User: The target is a DUF5318 domain-containing protein from Corynebacterium: MFTYQHEVSHEWQRRATLRAYHAGLVPKEELCDADFLLRAAAEHHGEASKRTCPICDRDMREVRWVYSEKLGRRTGTARSEAEIDTLVGEVGPITVHKVEVCPHCHWNHLLQEWTATPVR

The starting binder is a nanobody: EVQLVESGGGLVQAGGSLRLFCAASGFTVDEYYMAWLRQAPGKRREWVALIEPDDFIHYAKSVKDRFTISRDNAKNTVSLQMNSLKPEDTAIYFCAKSKGGRDYKFDSWGQGTQVTVSS

The predicted pose of the binder on its target:
Amino acid sequence: MFTYQHEVSHEWQRRATLRAYHAGLVPKEELCDADFLLRAAAEHHGEASKRTCPICDRDMREVRWVYSEKLGRRTGTARSEAEIDTLVGEVGPITVHKVEVCPHCHWNHLLQEWTATPVR
Amino acid sequence: EVQLVESGGGLVQAGGSLRLFCAASGFTVDEYYMAWLRQAPGKRREWVALIEPDDFIHYAKSVKDRFTISRDNAKNTVSLQMNSLKPEDTAIYFCAKSKGGRDYKFDSWGQGTQVTVSS
């Protein structure tokens, strides 16, 4: 069992990015650049988002990425919350990034960062 | 220095088989996402197969059940077994790697190996 700590929300950055896009200051190609790796991870290791894509208004996915010096080759991989619970039990605190991804137009944005920490 | 060298391409008749190899140096293939991509004449590069560091495998729909990606950690190679080849599979095939993570894209590519499937 784990809890999230030290949350960093990127919703401000997301809104600013979308304002710049709608003002014509940033082209769609810079924002809709989710590569195959991110899209495959979101499809197979992610979950359905409650929000639609801010660019094309279609359904999106959310996926979590894990990072730690103690994870070895597992660092930088996509994981479910059940898998994160297992990893935290094995190695202690790990960093988690949650990203939204549109499989249709390839919009993507970092939503939140946390430290996943074991519950004592 | 990171290098990826593809081999095993050639000319084959439709319905035939080929096995491609990607020899890696400067990094260990089991620590990275490894992929095969291809580019047909006049078309954009498209993905074919991906193997994750934890051995989870993904295939493009057009090649599923015909192609098999595998990794040999002892030889530091990735291979692509291609069966039931079709003329539509004609392309230059590239091996690529990625560290993973949201911000990582495929960051290294080989020179490619040509596969030509005659009807």
């Amino acid at each position: 069992m784990f809890t999230y700590q030290h949350e960093v929300s990127h919703e401000w950055q997301r809104r600013a990015t979308l304002r710049a896009y709608h003002a014509g200051l940033v082209p769609k190609e810079e924002l809709c650049d989710a590569d195959f790796l991110l899209r495959a991870a979101a499809e197979h290791h992610g979950e359905a988002s409650k929000r639609t894509c801010p660019i094309c208004d279609r359904d999106m996915r959310e996926v979590r990425w894990v990072y730690s010096e103690k994870l070895g080759r597992r660092t930088g991989t996509a994981r479910s919350e059940a898998e994160i619970d297992t990893l935290v039990g094995e190695v202690g605190p790990i960093t988690v990034h949650k990203v939204e991804v549109c499989p249709h137009c390839h919009w993507n944005h970092l939503l939140q960062e946390w430290t996943a920490t074991p519950v004592r | 220095e990171v290098q990826l060298v593809e081999s095993g391409g050639g000319l084959v008749q439709a319905g035939g088989s080929l096995r491609l190899f990607c020899a890696a140096s400067g990094f260990t293939v089991d620590e990275y996402y490894m992929a095969w991509l291809r580019q047909a004449p006049g078309k954009r590069r498209e993905w074919v197969a991906l193997i994750e560091p934890d051995d989870f495998i993904h295939y493009a729909k057009s090649v599923k059940d015909r192609f098999t990606i595998s990794r040999d950690n002892a030889k530091n190679t990735v291979s692509l077994q291609m069966n039931s080849l079709k003329p539509e599979d004609t392309a230059i095939y590239f091996c690529a790697k990625s560290k993973g993570g949201r911000d990582y894209k495929f960051d290294s590519w080989g020179q490619g190996t040509q596969v030509t499937v005659s009807s």

How does it sit on the target?

Expert: With residues numbered sequentially along each chain, not by an antibody scheme, the binder's Tyr33, Trp47, Leu50 and Phe106 cover a hydrophobic helical patch formed by target Phe36 and Leu37. CDR2 meets target His44 and His45, while CDR3 reaches the strands carrying target Trp65, Tyr67 and Gly76. All structures and binding effects here are computed, not measured, and may be mistaken. Each trial is compared with the reference, the best design so far.

User: How would phenylalanine in place of His58 change engagement with the target?

Expert: It is predicted to weaken engagement greatly. This CDR2 histidine rests against target Ala40 and His44, whereas the variant has no reliable placement. Phenylalanine keeps a ring but cannot hydrogen-bond through it, so polarity may matter here.

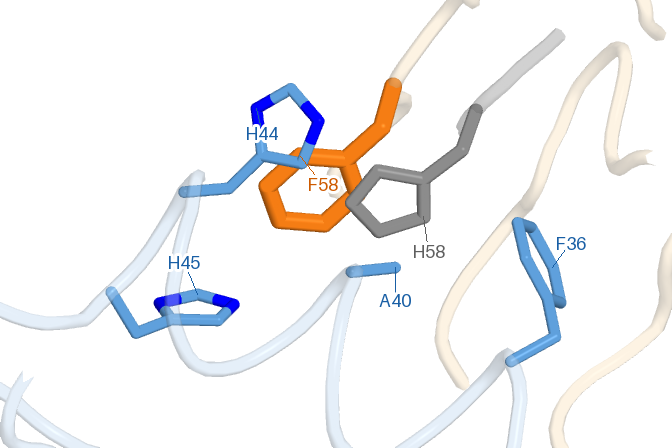
Phenylalanine (orange) in place of binder His58 (gray), with target Phe36, Ala40, His44 and His45 in blue. Only one of the repeated predictions is pictured each time, with dashes for its possible hydrogen bonds; some don't hold up in repeat predictions, and the text doesn't count them.

User: Tell me whether leucine in place of Glu52 affects binding.

Expert: It seems to: predicted binding weakens sharply. This CDR2 glutamate touches and hydrogen-bonds to target His45. Leucine's side chain cannot make that bond, which may be why no convincing complex emerges.

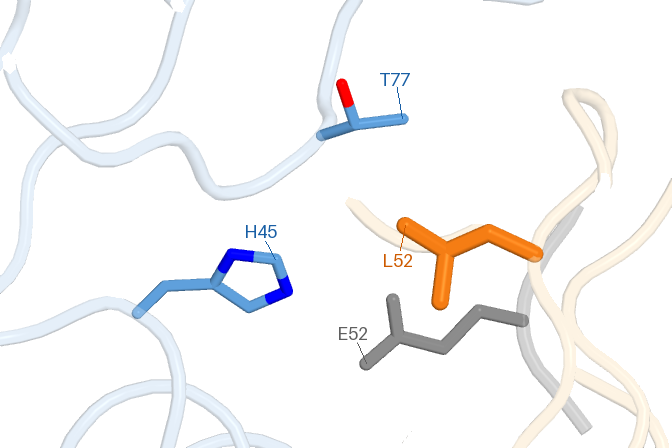
Leucine in place of binder Glu52, with target His45 and Thr77.

User: Help me understand how arginine in place of Tyr33, with tyrosine in place of Arg102, affects recognition.

Expert: Predicted recognition suffers badly. In the reference, CDR1's Tyr33 lies against target Leu37, and CDR3's Arg102 against target Trp65, Val99 and Leu110. The variant's position is uncertain, and this trial cannot separate the swaps.

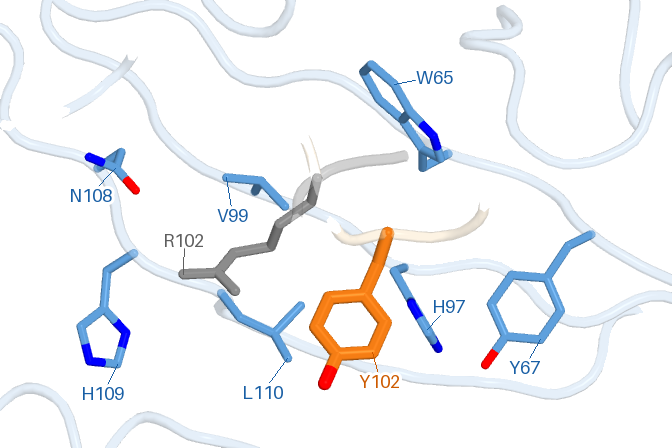
Tyrosine in place of binder Arg102, with target Trp65, Tyr67, Val99 and Leu110.

User: What would you expect aspartate in place of Tyr104 to do to binding strength?

Expert: Probably strengthen it, so this becomes the reference. The CDR3 tyrosine only grazes target Leu37, and aspartate makes no lasting contact, leaving the predicted gain unexplained.

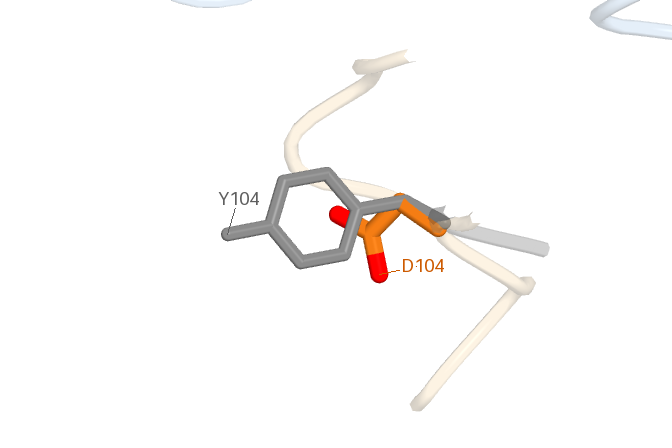
Aspartate in place of binder Tyr104, with no target residue near enough to show.

User: How would phenylalanine in place of Tyr33 change engagement?

Expert: Modelled engagement becomes much weaker. The ring still meets target Leu37 and adds Thr77, while binder Glu52 loses its packing against target His45. Only a hydroxyl is removed, suggesting that this polar group matters, though the contacts don't show how.

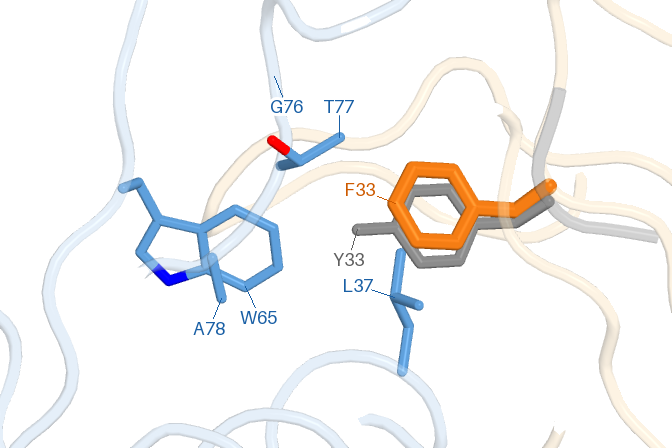
Phenylalanine in place of binder Tyr33, with target Leu37, Gly76 and Thr77.

User: Tell me whether isoleucine in place of Ser98, with tyrosine in place of Arg102, affects binding.

Expert: It seems to: predicted binding weakens. In CDR3, isoleucine presses on target Leu37, which serine only brushes. Tyrosine keeps arginine's contacts and adds target His97, and binder Tyr33 gains a hydrogen bond to the backbone of target Ala78. These additions don't account for the decline, and neither swap is kept.

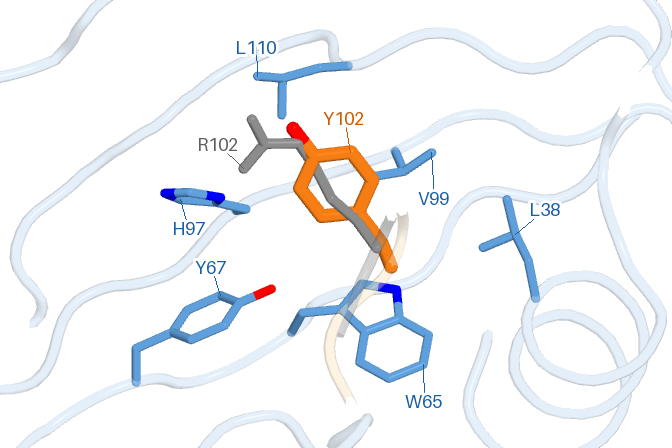
Tyrosine in place of binder Arg102, with target Trp65, His97, Val99 and Leu110.

User: I wonder what tyrosine in place of His58 does to recognition.

Expert: Predicted recognition looks essentially the same, so histidine stays. Tyrosine retains target Ala40 and His44, adds Ala41 and hydrogen-bonds to His45. Elsewhere, contacts come and go, with binder Glu52 no longer packing against that histidine. Since phenylalanine fares so poorly here, the hydroxyl plausibly makes the ring acceptable.

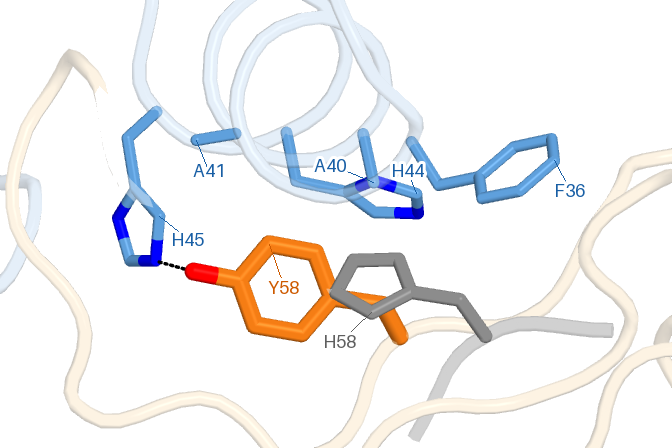
Tyrosine in place of binder His58, with target Ala40, Ala41, His44 and His45.

User: What would you expect from leucine in place of Asp54, with tyrosine in place of Arg102?

Expert: Stronger binding is expected, and both swaps enter the reference. CDR2's position 54 trades a salt bridge with target Arg79 for packing against Arg73 and Arg74, whose long side chains offer nonpolar surface. Binder Tyr102 keeps arginine's contacts, including a backbone hydrogen bond to target Tyr67. It also reaches target Leu38 and hydrogen-bonds to Asn108. A ring with a polar tip seems suited to this mostly hydrophobic site, but neither swap can take sole credit.

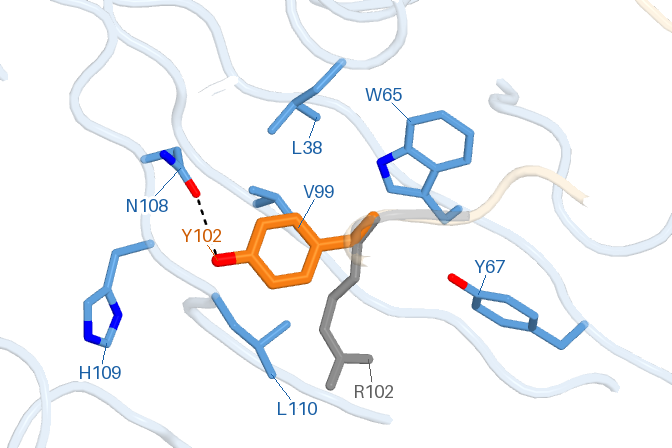
Tyrosine in place of binder Arg102, with target Leu38, Trp65, Tyr67 and Asn108.

User: How would tryptophan in place of Phe56, with tyrosine in place of Gly101, change engagement?

Expert: It weakens predicted engagement severely. In CDR2, tryptophan covers target His44 and His45 as phenylalanine does. In CDR3, the new tyrosine leans on target Tyr67, but glycine's backbone-to-backbone hydrogen bond with target Gly76 disappears, as do both hydrogen bonds of binder Tyr102. Crowding at 101 is plausible, although tryptophan may contribute.

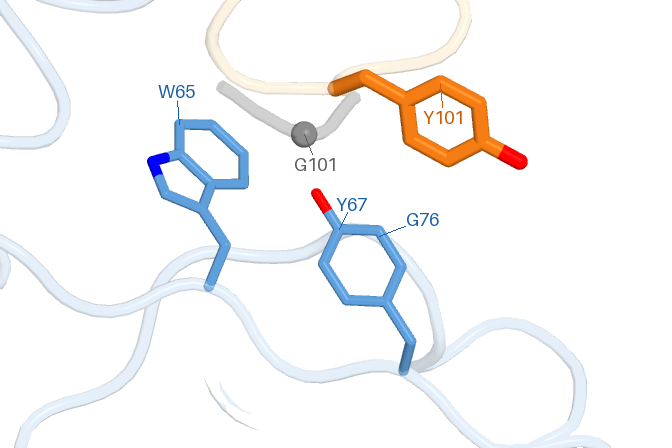
Tyrosine in place of binder Gly101, with target Trp65, Tyr67 and Gly76.

User: Tell me whether leucine in place of His58 affects binding.

Expert: It seems to: computed binding is far weaker. Leucine still touches target Ala40 and His44, but packing shifts around target Phe36, and binder Pro53 loses its backbone hydrogen bond to target Arg73. Together, the variants suggest that position 58 needs a ring capable of hydrogen bonding.

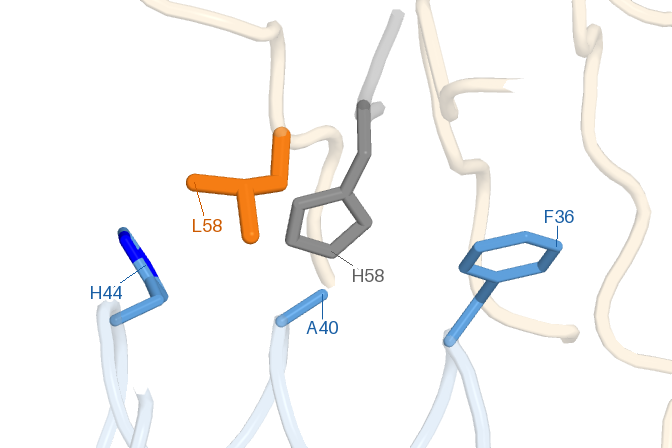
Leucine in place of binder His58, with target Phe36, Ala40 and His44.

User: Help me understand how tyrosine in place of Asp104 affects recognition.

Expert: Predicted recognition improves, and tyrosine returns to the reference. Aspartate only skims target Asp35, whereas tyrosine hydrogen-bonds to its backbone and nestles against Asp35, Leu37 and Leu38. The opposite swap is favored before Leu54 and Tyr102 arrive, so this position's preference apparently depends on the rest of the binder.

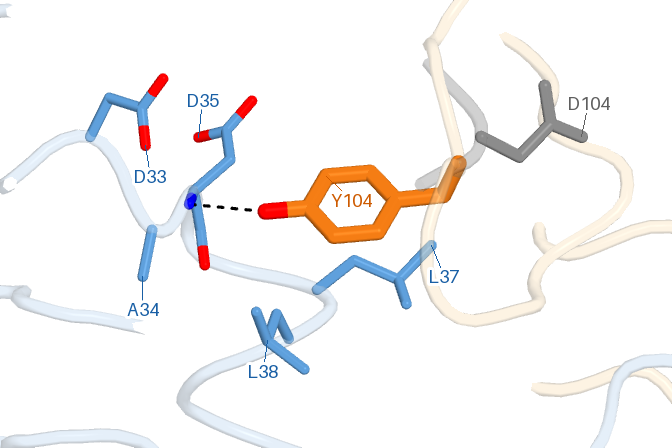
Tyrosine in place of binder Asp104, with target Asp35, Leu37 and Leu38.

User: What would you expect serine in place of Gly101 to do to binding strength?

Expert: Weaken it greatly, according to the prediction. Serine makes only glancing contacts and loses the backbone bond with target Gly76. Binder Tyr33, Tyr102 and Tyr104 also lose hydrogen bonds, to target Gly76, Asn108 and Asp35 respectively. The loop probably needs glycine's tiny size or backbone freedom.

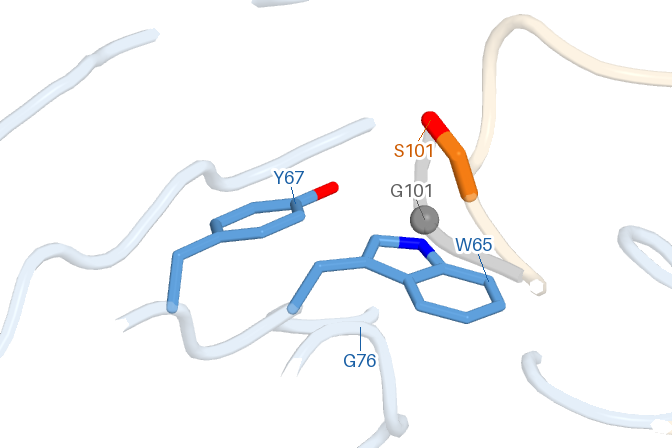
Serine in place of binder Gly101, with target Trp65, Tyr67 and Gly76.

User: How would leucine in place of Phe106 change engagement?

Expert: It leaves predicted engagement about unchanged, and phenylalanine stays. This CDR3 ring sits against target Phe36 and Leu37, while leucine holds no steady contact, suggesting that the ring's packing is dispensable.

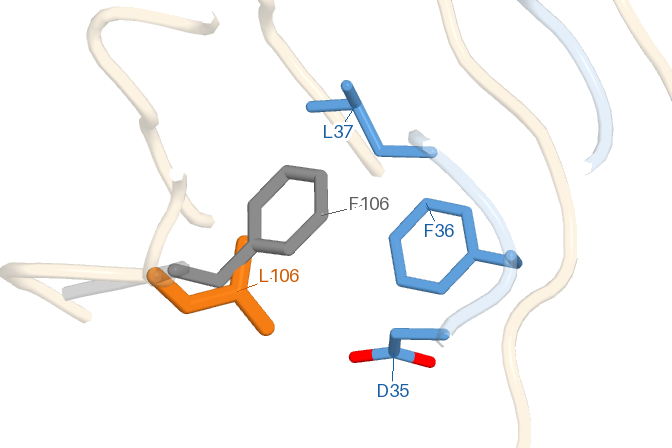
Leucine in place of binder Phe106, with target Asp35, Phe36 and Leu37.

User: Tell me whether tyrosines in place of both Lys99 and Gly101 affect binding.

Expert: They seem to: predicted binding falls steeply, with no dependable bound arrangement. In the reference, CDR3's Lys99 hardly reaches target Thr75 and Gly76, while binder Gly101 bonds to the latter's backbone. Losing glycine is the likelier cause, given the serine result, but this pair doesn't isolate it.

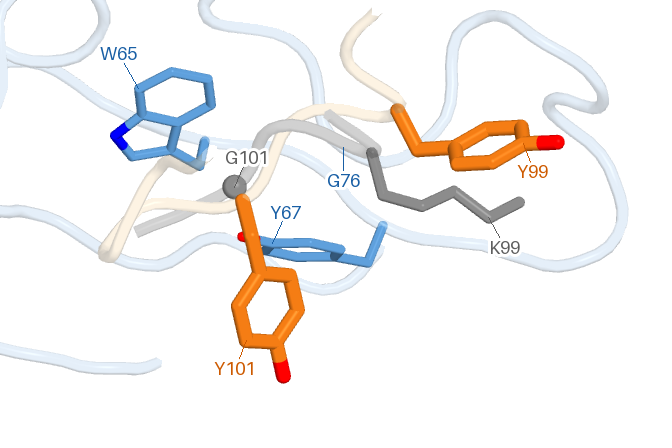
Tyrosines in place of binder Lys99 and Gly101, with target Trp65, Tyr67 and Gly76.

User: I wonder what phenylalanine in place of Tyr104 does to recognition.

Expert: Modelled recognition suffers. The ring keeps target Leu37 but loses Leu38 and Asp35, including the backbone hydrogen bond. Binder Tyr33 and Tyr102 lose hydrogen bonds too, so the hydroxyl may help seat the wider interface.

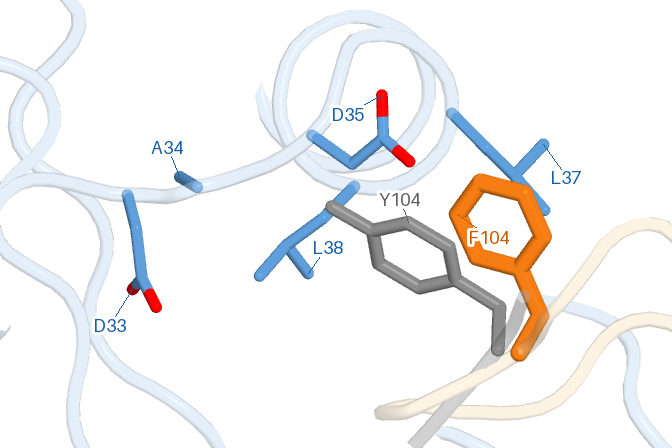
Phenylalanine in place of binder Tyr104, with target Asp35, Leu37 and Leu38.

User: What would you expect from arginine in place of Glu52?

Expert: Much weaker binding is expected, and the binder cannot be placed with confidence. A longer, positive side chain replaces the acidic partner of target His45. As with leucine, losing that pairing is a likely cause.

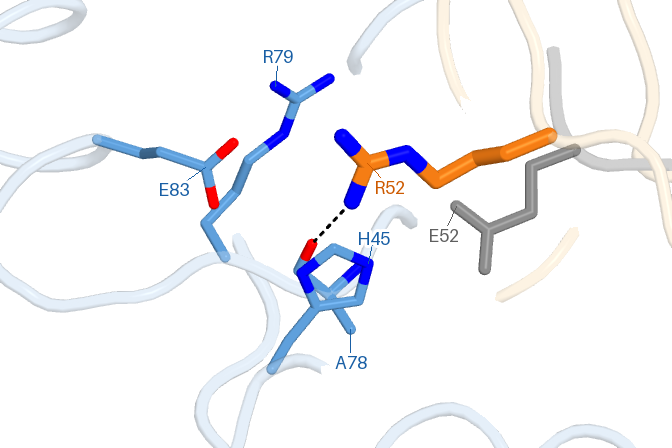
Arginine in place of binder Glu52, with target His45, Ala78, Arg79 and Glu83.

User: Which design ranks best overall?

Expert: The one carrying Leu54 and Tyr102, with Tyr104 restored: EVQLVESGGGLVQAGGSLRLFCAASGFTVDEYYMAWLRQAPGKRREWVALIEPLDFIHYAKSVKDRFTISRDNAKNTVSLQMNSLKPEDTAIYFCAKSKGGYDYKFDSWGQGTQVTVSS

Its predicted binding is far better than the starting design's, and the modelled interface is moderately confident.

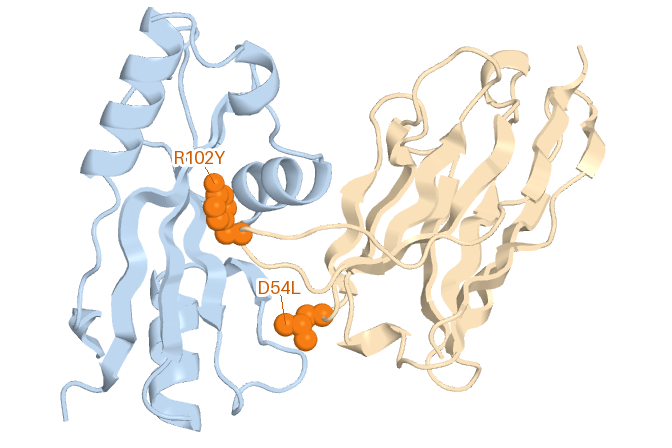
The whole complex, with the target pale blue, the binder pale orange, and binder Leu54 and Tyr102 as orange spheres.

User: What does this target want from a binder?

Expert: The predictions favor packing secured by hydrogen bonds. Near target His44 and His45, that means glutamate at binder position 52 and histidine or tyrosine at 58. Against target Gly76, it means glycine at 101. Around target Leu37, tyrosines at 33 and 104 pack while bonding to the target's backbone, though 104 is favored only alongside Leu54 and Tyr102, which are supported as a pair.

Binder Trp47, Leu50 and Phe56 supply further hydrophobic contact but are not varied individually, and position 106 tolerates leucine. The predictions argue against adding a side chain at 101, putting leucine or arginine at 52, making 58 purely hydrophobic, or trading Tyr33 or Tyr104 for phenylalanine.